Mutations in a minibinder designed against an EscE/YscE/SsaE family co-chaperone

The target is an EscE/YscE/SsaE family type III secretion system needle protein co-chaperone from Chromatiaceae.

Target sequence: MTEHHQDQDEPWFEIERRLRDDDEGRERDALQQRLEEAARAVKRQMDVGVSPAEFGGLQAIHQGLEAGIDVIQRVWRVHHPRA

Starting binder sequence: MKLSELYLALREVLGSPGDALFIALMAVKQMAEKSGGSVDKEALIEALRKMRDKGEATEEEVKRAVRLVREAQ

In silico complex, binder last:
Amino acid sequence: MTEHHQDQDEPWFEIERRLRDDDEGRERDALQQRLEEAARAVKRQMDVGVSPAEFGGLQAIHQGLEAGIDVIQRVWRVHHPRA
Amino acid sequence: MKLSELYLALREVLGSPGDALFIALMAVKQMAEKSGGSVDKEALIEALRKMRDKGEATEEEVKRAVRLVREAQ
Repeated sequence: MTEHHQDQDEPWFEIERRLRDDDEGRERDALQQRLEEAARAVKRQMDVGVSPAEFGGLQAIHQGLEAGIDVIQRVWRVHHPRA
Repeated sequence: MKLSELYLALREVLGSPGDALFIALMAVKQMAEKSGGSVDKEALIEALRKMRDKGEATEEEVKRAVRLVREAQ
């Protein structure tokens, strides 16, 4: 096994490396799909009727999952301009 | 939106603490920017330390996340 000497290096987060090395967009699409399914599940729970406190928490989580999808897309695009 | 709440939800979805931390941090940053503000790096670092203190993330995970926050634009 050939390893680079890194104190923690590079990458600090495997997901960024995976997205950088994801030439065909397979990892991007898989991650996006998982987050989209989670976002739909949160939306369904909000639609069932929950307390006001629960609704606010679910809405914040839903917004965060949507932002996470945007993050995945942006990180991928940074490493694959015009792909 | 609290970083820890999003992280825990993402950890359930993604199954990886590192994946969840990366996405949660970048998502919180993006949402703050979308609201017309800027991300408060010190507040994010403090939230990360509280997550470590509560056992929600390990010391190593938090150390890597703090490095990400400090190096982000």

All structures are predicted, and each effect comes from comparing computed models of the interface rather than from measurement.

The first design carries M1K and A9H. In the starting binder, Met1 rests against target Ala60 and Ile61, and Ala9, on helix 1, also meets Ile61. The pair is predicted to weaken binding, so the starting design remains the incumbent. His9 reaches target Ile61 and Leu65, but Lys1 makes no lasting contact. Both side chains may be too polar for this hydrophobic patch.

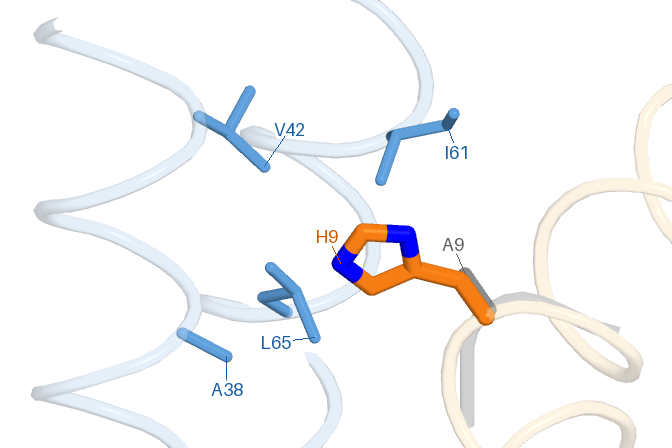
A9H near target Ile61 and Leu65, with the old side chain in gray, the new one in orange and target residues in blue. In every panel, a dashed line is a polar contact in that particular model; the text follows the consensus of the predictions, so the two can differ.

R64N shortens a helix 4 residue that lies against Trp12 and Phe13 in a target loop. Computed binding stays about level, and the mutation is not kept. Asn64 touches both rings, although binder Leu68 loses Phe13. The arginine's charge and length appear dispensable.

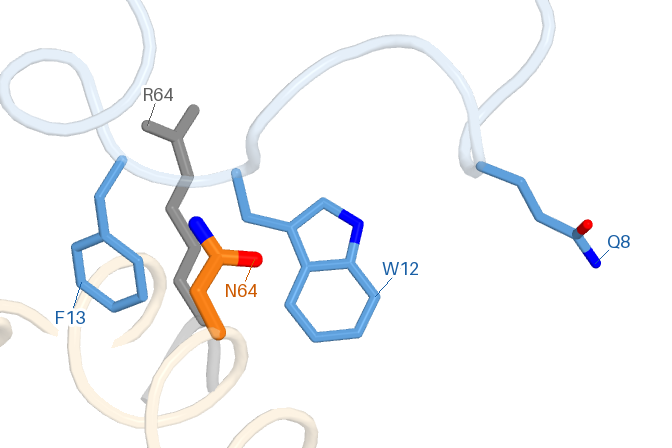
R64N beside target Trp12 and Phe13.

The next design combines G18E on helix 2 with L68I on helix 4. Gly18 only grazes target Phe13, while Leu68 sits against it. The modelled interaction gets weaker, and the incumbent stands. Both new residues contact Phe13, and Glu18 hydrogen bonds to the backbone of target Glu14, so the contacts do not explain the loss. An added charge near that glutamate, or a poorer fit of Ile68, could be responsible.

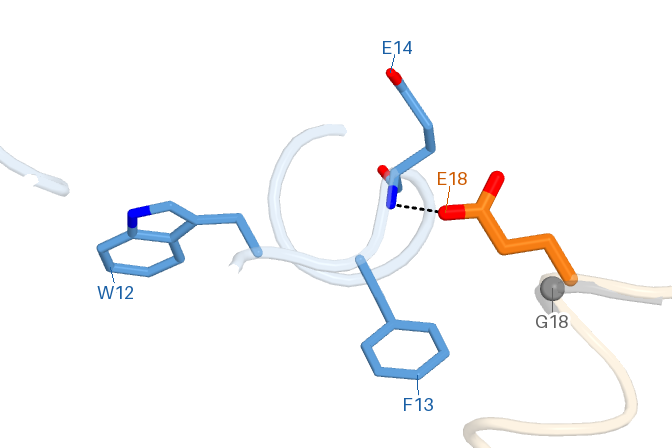
G18E with target Trp12, Phe13 and Glu14.

L6I reshapes the helix 1 side chain that covers target Gly64. This mutation is predicted to destabilize the complex greatly and is discarded. Ile6 still meets Gly64, but binder Phe22, Met31 and Arg67 lose target Val75, Gly64 and Trp12, respectively. Isoleucine branches next to the backbone, which may hinder close approach to the target helix and shift the whole binder.

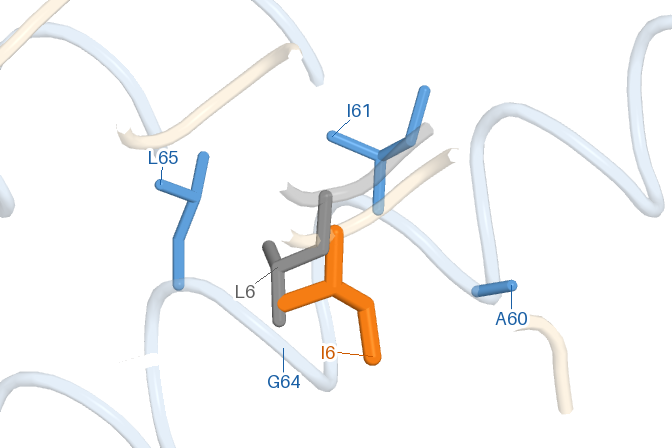
L6I facing target Ala60, Ile61, Gly64 and Leu65.

Q30E and T58S come together. Gln30, on helix 2, hydrogen bonds to target Asp70, whereas Thr58, in a binder loop, has no regular partner on the target. Predicted binding is essentially unchanged, and neither is adopted. Glu30 forms a salt bridge with target Arg74 but also lies near the negative Asp70, so attraction and repulsion may cancel.

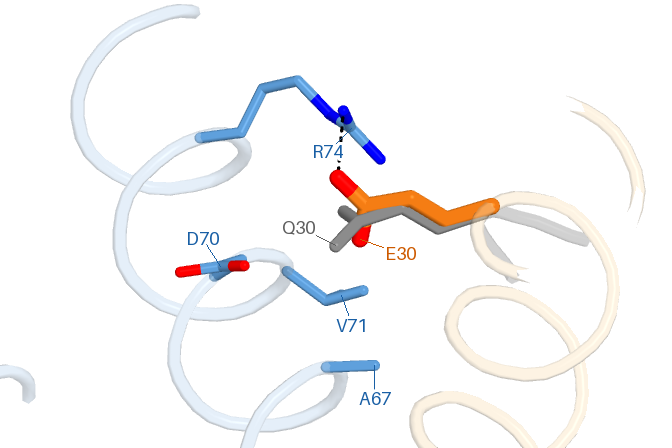
Q30E near target Asp70 and Arg74.

M31Q alters a helix 2 residue that spans target Gln63, Gly64 and Ala67. Computed binding goes down sharply, so the methionine stays. Gln31 retains only Ala67, and the hydrogen bond from binder Gln30 to target Asp70 disappears. The small glycine and alanine probably leave a shallow surface that a flexible, nonpolar methionine covers better than an amide can.

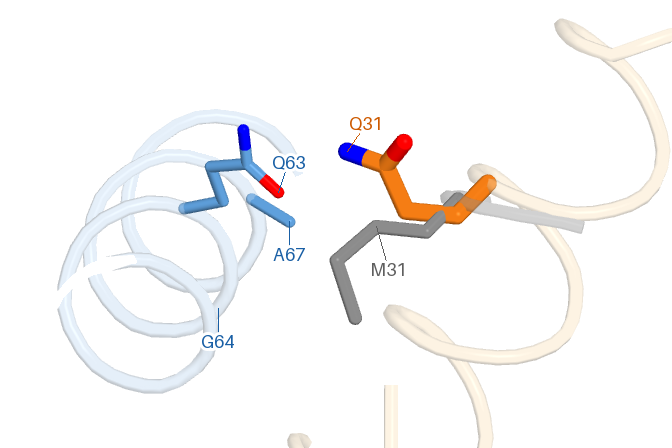
M31Q with target Gln63, Gly64 and Ala67.

G18S and Q30A replace the glycine that skims target Phe13 and the glutamine bonded to target Asp70. By the model, this design is about as likely to bind as the incumbent, which is retained. Ser18 remains at the fringe of Phe13, and Ala30 only brushes target Arg74. The lost hydrogen bond seems to contribute little, unless the serine compensates for it.

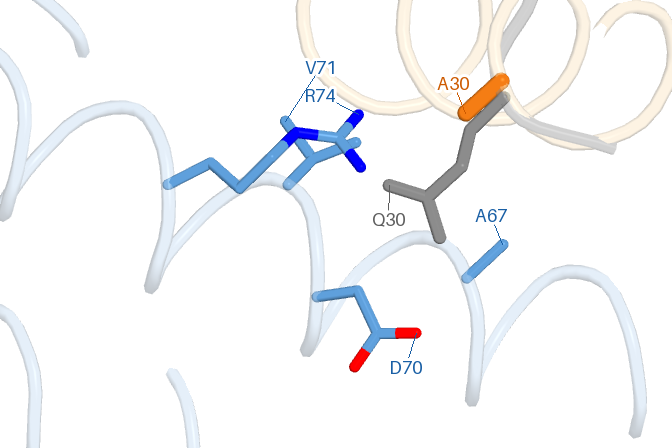
Q30A opposite target Asp70, Val71 and Arg74.

A9V and G18I enlarge two small binder residues, Ala9 against target Ile61 and Gly18 at the edge of target Phe13. Together they are predicted to stabilize the complex, and this design becomes the incumbent. Val9 touches target Leu65 as well as Ile61, Ile18 lies against Phe13, and binder Asp19 gains a hydrogen bond to the backbone of target Ile15. Burying more nonpolar surface is the likely benefit, though the share of each mutation is unknown.

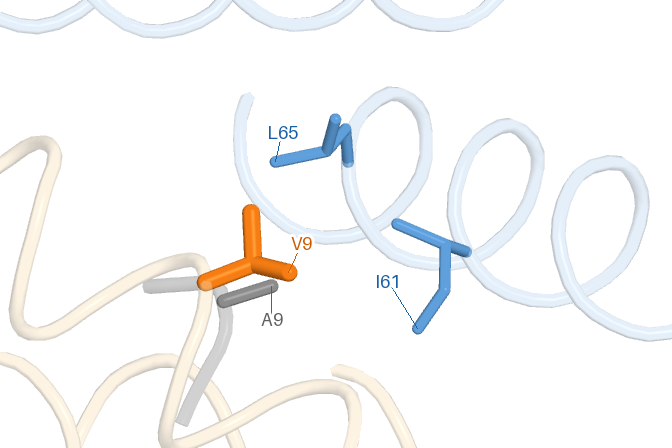
A9V beside target Ile61 and Leu65.

V13A trims a helix 1 residue that contacts target Arg34, Leu35 and Ala38 and makes a backbone hydrogen bond to Arg34. Computed binding goes up, and the mutation is carried forward. Ala13 has only faint contact with Arg34 and Ala38, and binder Asp19 loses its recent hydrogen bond, but binder Leu10 gains contact with target Leu65. The contacts alone hardly explain the improvement; perhaps the smaller residue lets helix 1 settle more comfortably.

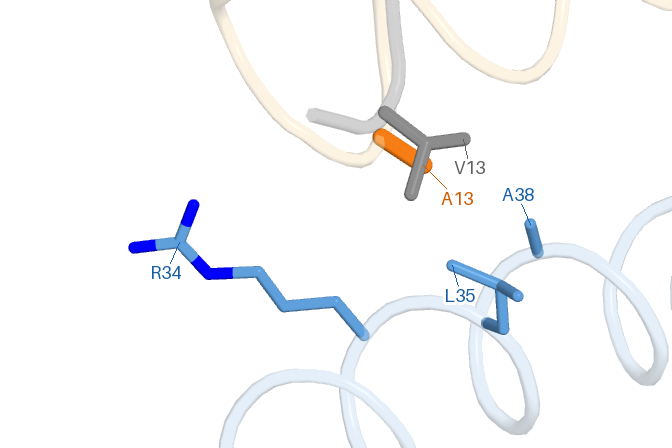
V13A facing target Arg34, Leu35 and Ala38.

A65R puts a long, charged side chain on helix 4, where Ala65 scarcely reaches target Phe13. The modelled interaction gets much weaker, and the alanine is kept. Arg65 lies against target Trp12 and Phe13, while its binder neighbor Arg64 loses Phe13. That exchange seems too small to account for the effect, which may instead reflect crowding or a partly buried charge.

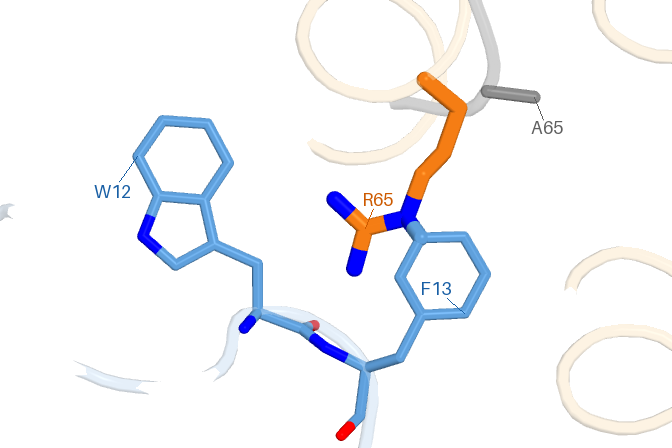
A65R next to target Trp12 and Phe13.

M1I is paired with E60L. In the incumbent, Met1 touches target Ala60, and Glu60, on helix 4, has no consistent target contact. Computed binding hardly moves, so the incumbent holds. Ile1 meets target Ala60 and Ile61, while Leu60 stays out of the interface. Another hydrophobic residue evidently can stand in for the first methionine.

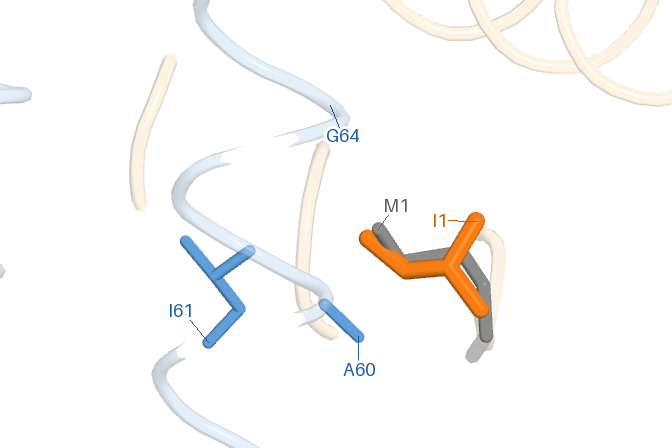
M1I with target Ala60, Ile61 and Gly64.

F22E and E60W change the helix 2 phenylalanine that sits among target Phe13, Ile15 and Val75, along with the uninvolved binder Glu60. The model makes this design far less likely to bind, and it is dropped. Glu22 stays against Phe13 and hydrogen bonds to the backbone of target Glu14 and Ile15, but gives up its nonpolar contacts with Ile15 and Val75. Since Trp60 does not engage the target, losing the ring from a hydrophobic cluster is the more plausible cause.

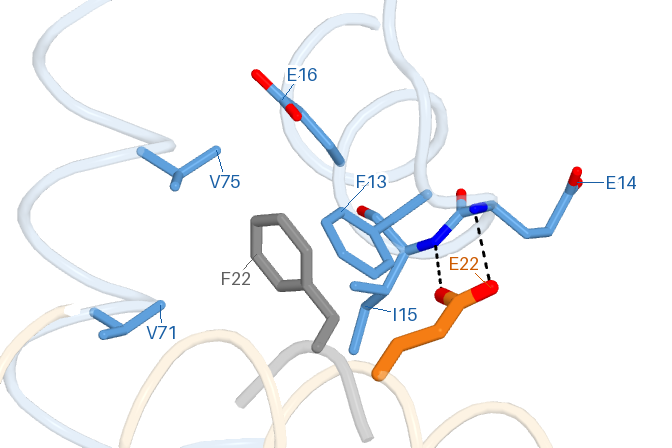
F22E among target Phe13, Glu14, Ile15 and Val75.

A13G and F22V shrink both Ala13, lightly in touch with target Arg34 and Ala38, and Phe22, which bridges target Phe13, Ile15 and Val75. Binding is predicted to weaken severely, and neither mutation survives. Gly13 just reaches Arg34, and Val22 has only a glancing contact with target Trp12. Valine is probably too short to replace the ring, although glycine may also loosen helix 1.

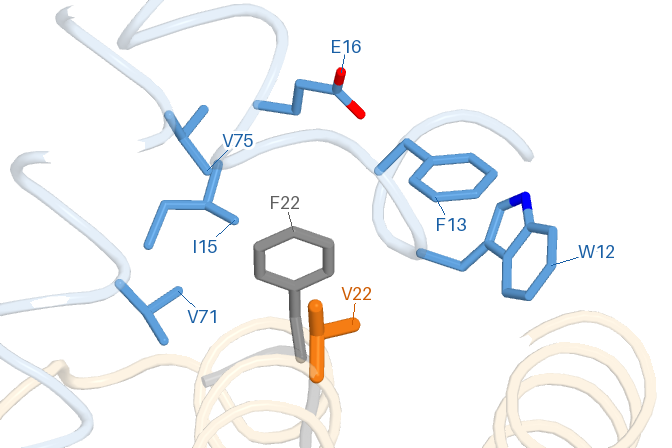
F22V with target Trp12, Phe13, Ile15 and Val75.

L6F and I18L exchange hydrophobic residues at two sites, Leu6 over target Gly64 and Ile18 against target Phe13. The modelled interaction gets stronger, making this design the incumbent. Phe6 covers target Leu65 as well as Gly64, Leu18 keeps Phe13, and binder Ile23 gains target Ile72. A flat ring may lie well over the glycine, where the branching of isoleucine seemed awkward. Leucine also favors a helix more than isoleucine does, so either mutation could contribute.

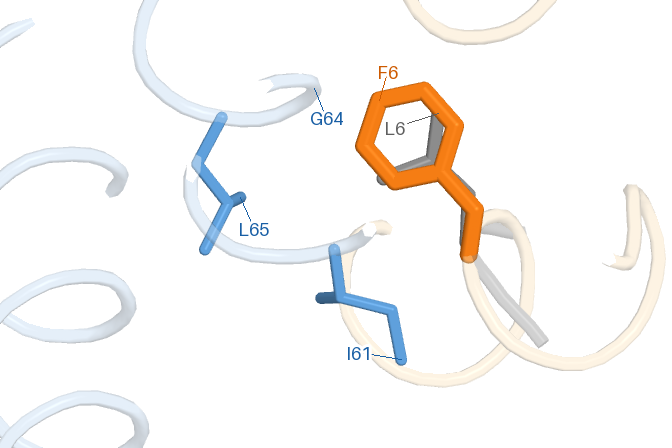
L6F facing target Ile61, Gly64 and Leu65.

I23T and L68H introduce polar groups at Ile23, a helix 2 residue contacting target Ile15, Gly68 and Ile72, and at Leu68, which meets target Phe13. Computed binding goes down, and the incumbent is unchanged. Thr23 only skims the former partners of isoleucine. His68 hydrogen bonds to target Trp12 and leaves Phe13, which binder Phe22 also loses. Poorer hydrophobic packing is a likely cause, but the two mutations cannot be separated.

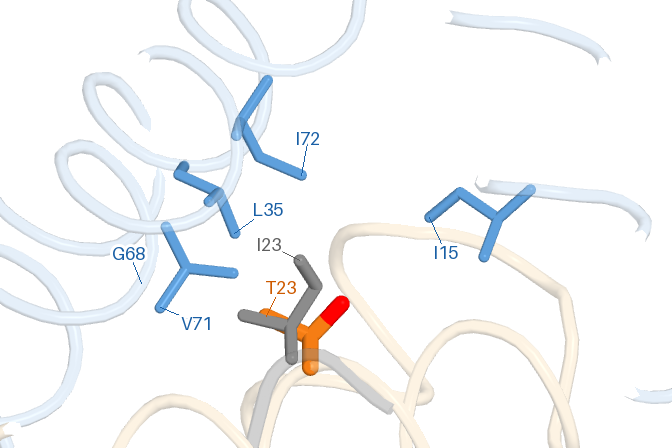
I23T near target Ile15, Gly68 and Ile72.

L21S and A27P both fall in helix 2, where Leu21 has marginal contact with target Phe13 and Ala27 sits against target Ala67. This design is much less likely to bind, by the model, and is set aside. It cannot be placed reliably on the target, so its contacts are unknown. Proline lacks the backbone hydrogen that a helix needs and probably distorts this one, while serine may remove support from the binder's fold.

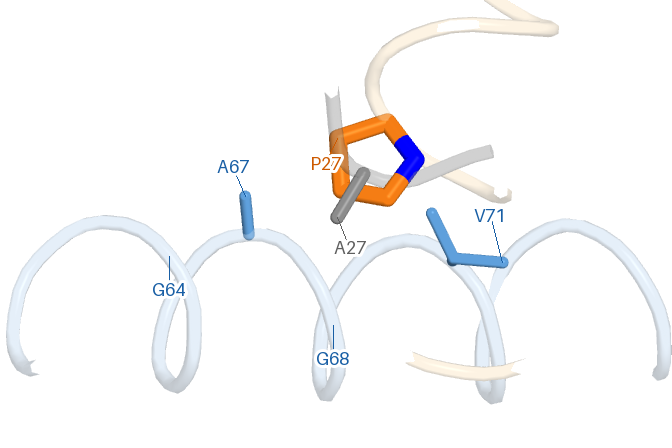
A27P, with the variant overlaid on the incumbent's pose, near target Gly64, Ala67, Gly68 and Val71.

R64Y and E71M modify helix 4, where Arg64 touches target Phe13 and Glu71 lies at the edge of target Trp12. No appreciable change in binding is predicted, and the pair is not retained. Tyr64 and Met71 both settle against Trp12, which suggests that extra contact with this loop tryptophan offers little.

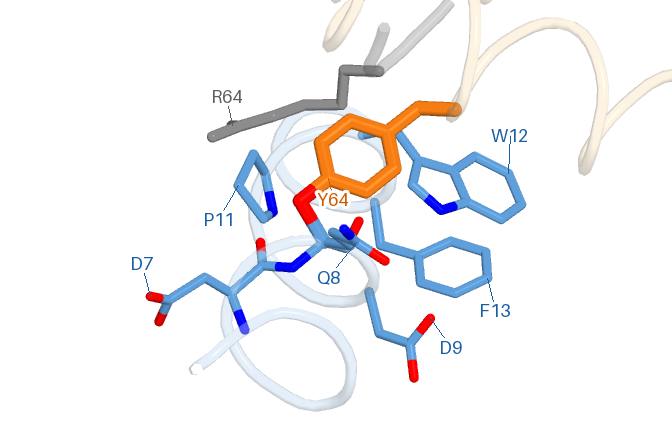
R64Y beside target Pro11, Trp12 and Phe13.

V9L and L10R alter adjacent helix 1 residues, Val9 against target Ile61 and Leu65, and Leu10 against target Leu35 and Leu65. They are predicted to destabilize the complex severely, and the incumbent remains. The model finds no dependable arrangement of the two proteins. Forcing a charged arginine between two target leucines is the likeliest problem, though the larger Leu9 may add crowding.

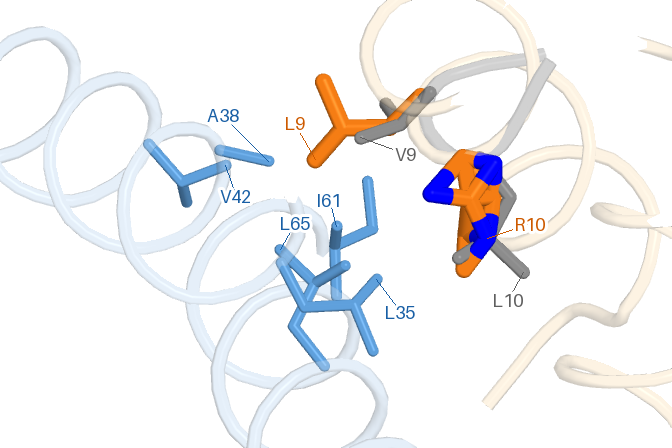
V9L and L10R with target Leu35, Ile61 and Leu65.

The best design overall carries L6F, A9V, V13A and G18L, the last reached by way of isoleucine. It is predicted to bind far more strongly than the starting design, and its interface is modelled with confidence.

Final binder sequence: MKLSEFYLVLREALGSPLDALFIALMAVKQMAEKSGGSVDKEALIEALRKMRDKGEATEEEVKRAVRLVREAQ

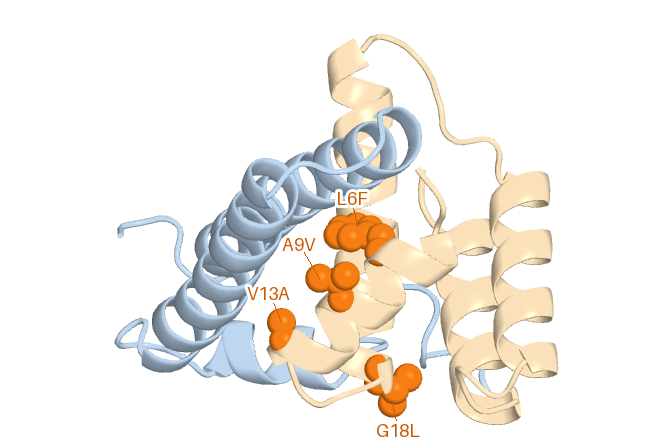
The whole final complex, with the target in pale blue, the binder in pale orange and side chains that differ from the start as orange spheres.

Against this target, the predictions favor a closely fitted hydrophobic face on binder helices 1 and 2. On helix 1, that means an aromatic residue at position 6 over target Gly64 and Leu65, valine at 9 against target Ile61 and Leu65, leucine at 10 against target Leu35 and Leu65, and a small alanine at 13. On helix 2, it means an aliphatic residue at 18 beside target Phe13, phenylalanine at 22 among target Phe13, Ile15 and Val75, isoleucine at 23 over target Gly68, and alanine at 27 and methionine at 31 near target Ala67. The evidence is most direct for Ala13 and Met31, which were tested by single mutations; the other preferences rest on pairs.

Around this face, binder Asp19 and Lys34 form salt bridges with target Arg18 and Asp70, respectively, though their value is untested, and binder positions 30 and 64 tolerate varied side chains. The predictions argue against isoleucine at binder position 6, glutamine at 31 and arginine at 65, and, less directly, against proline in helix 2, a smaller residue at 22, and polar or charged groups within the hydrophobic face. They favor side chains whose size and shape match the target surface over those that simply add contacts or hydrogen bonds.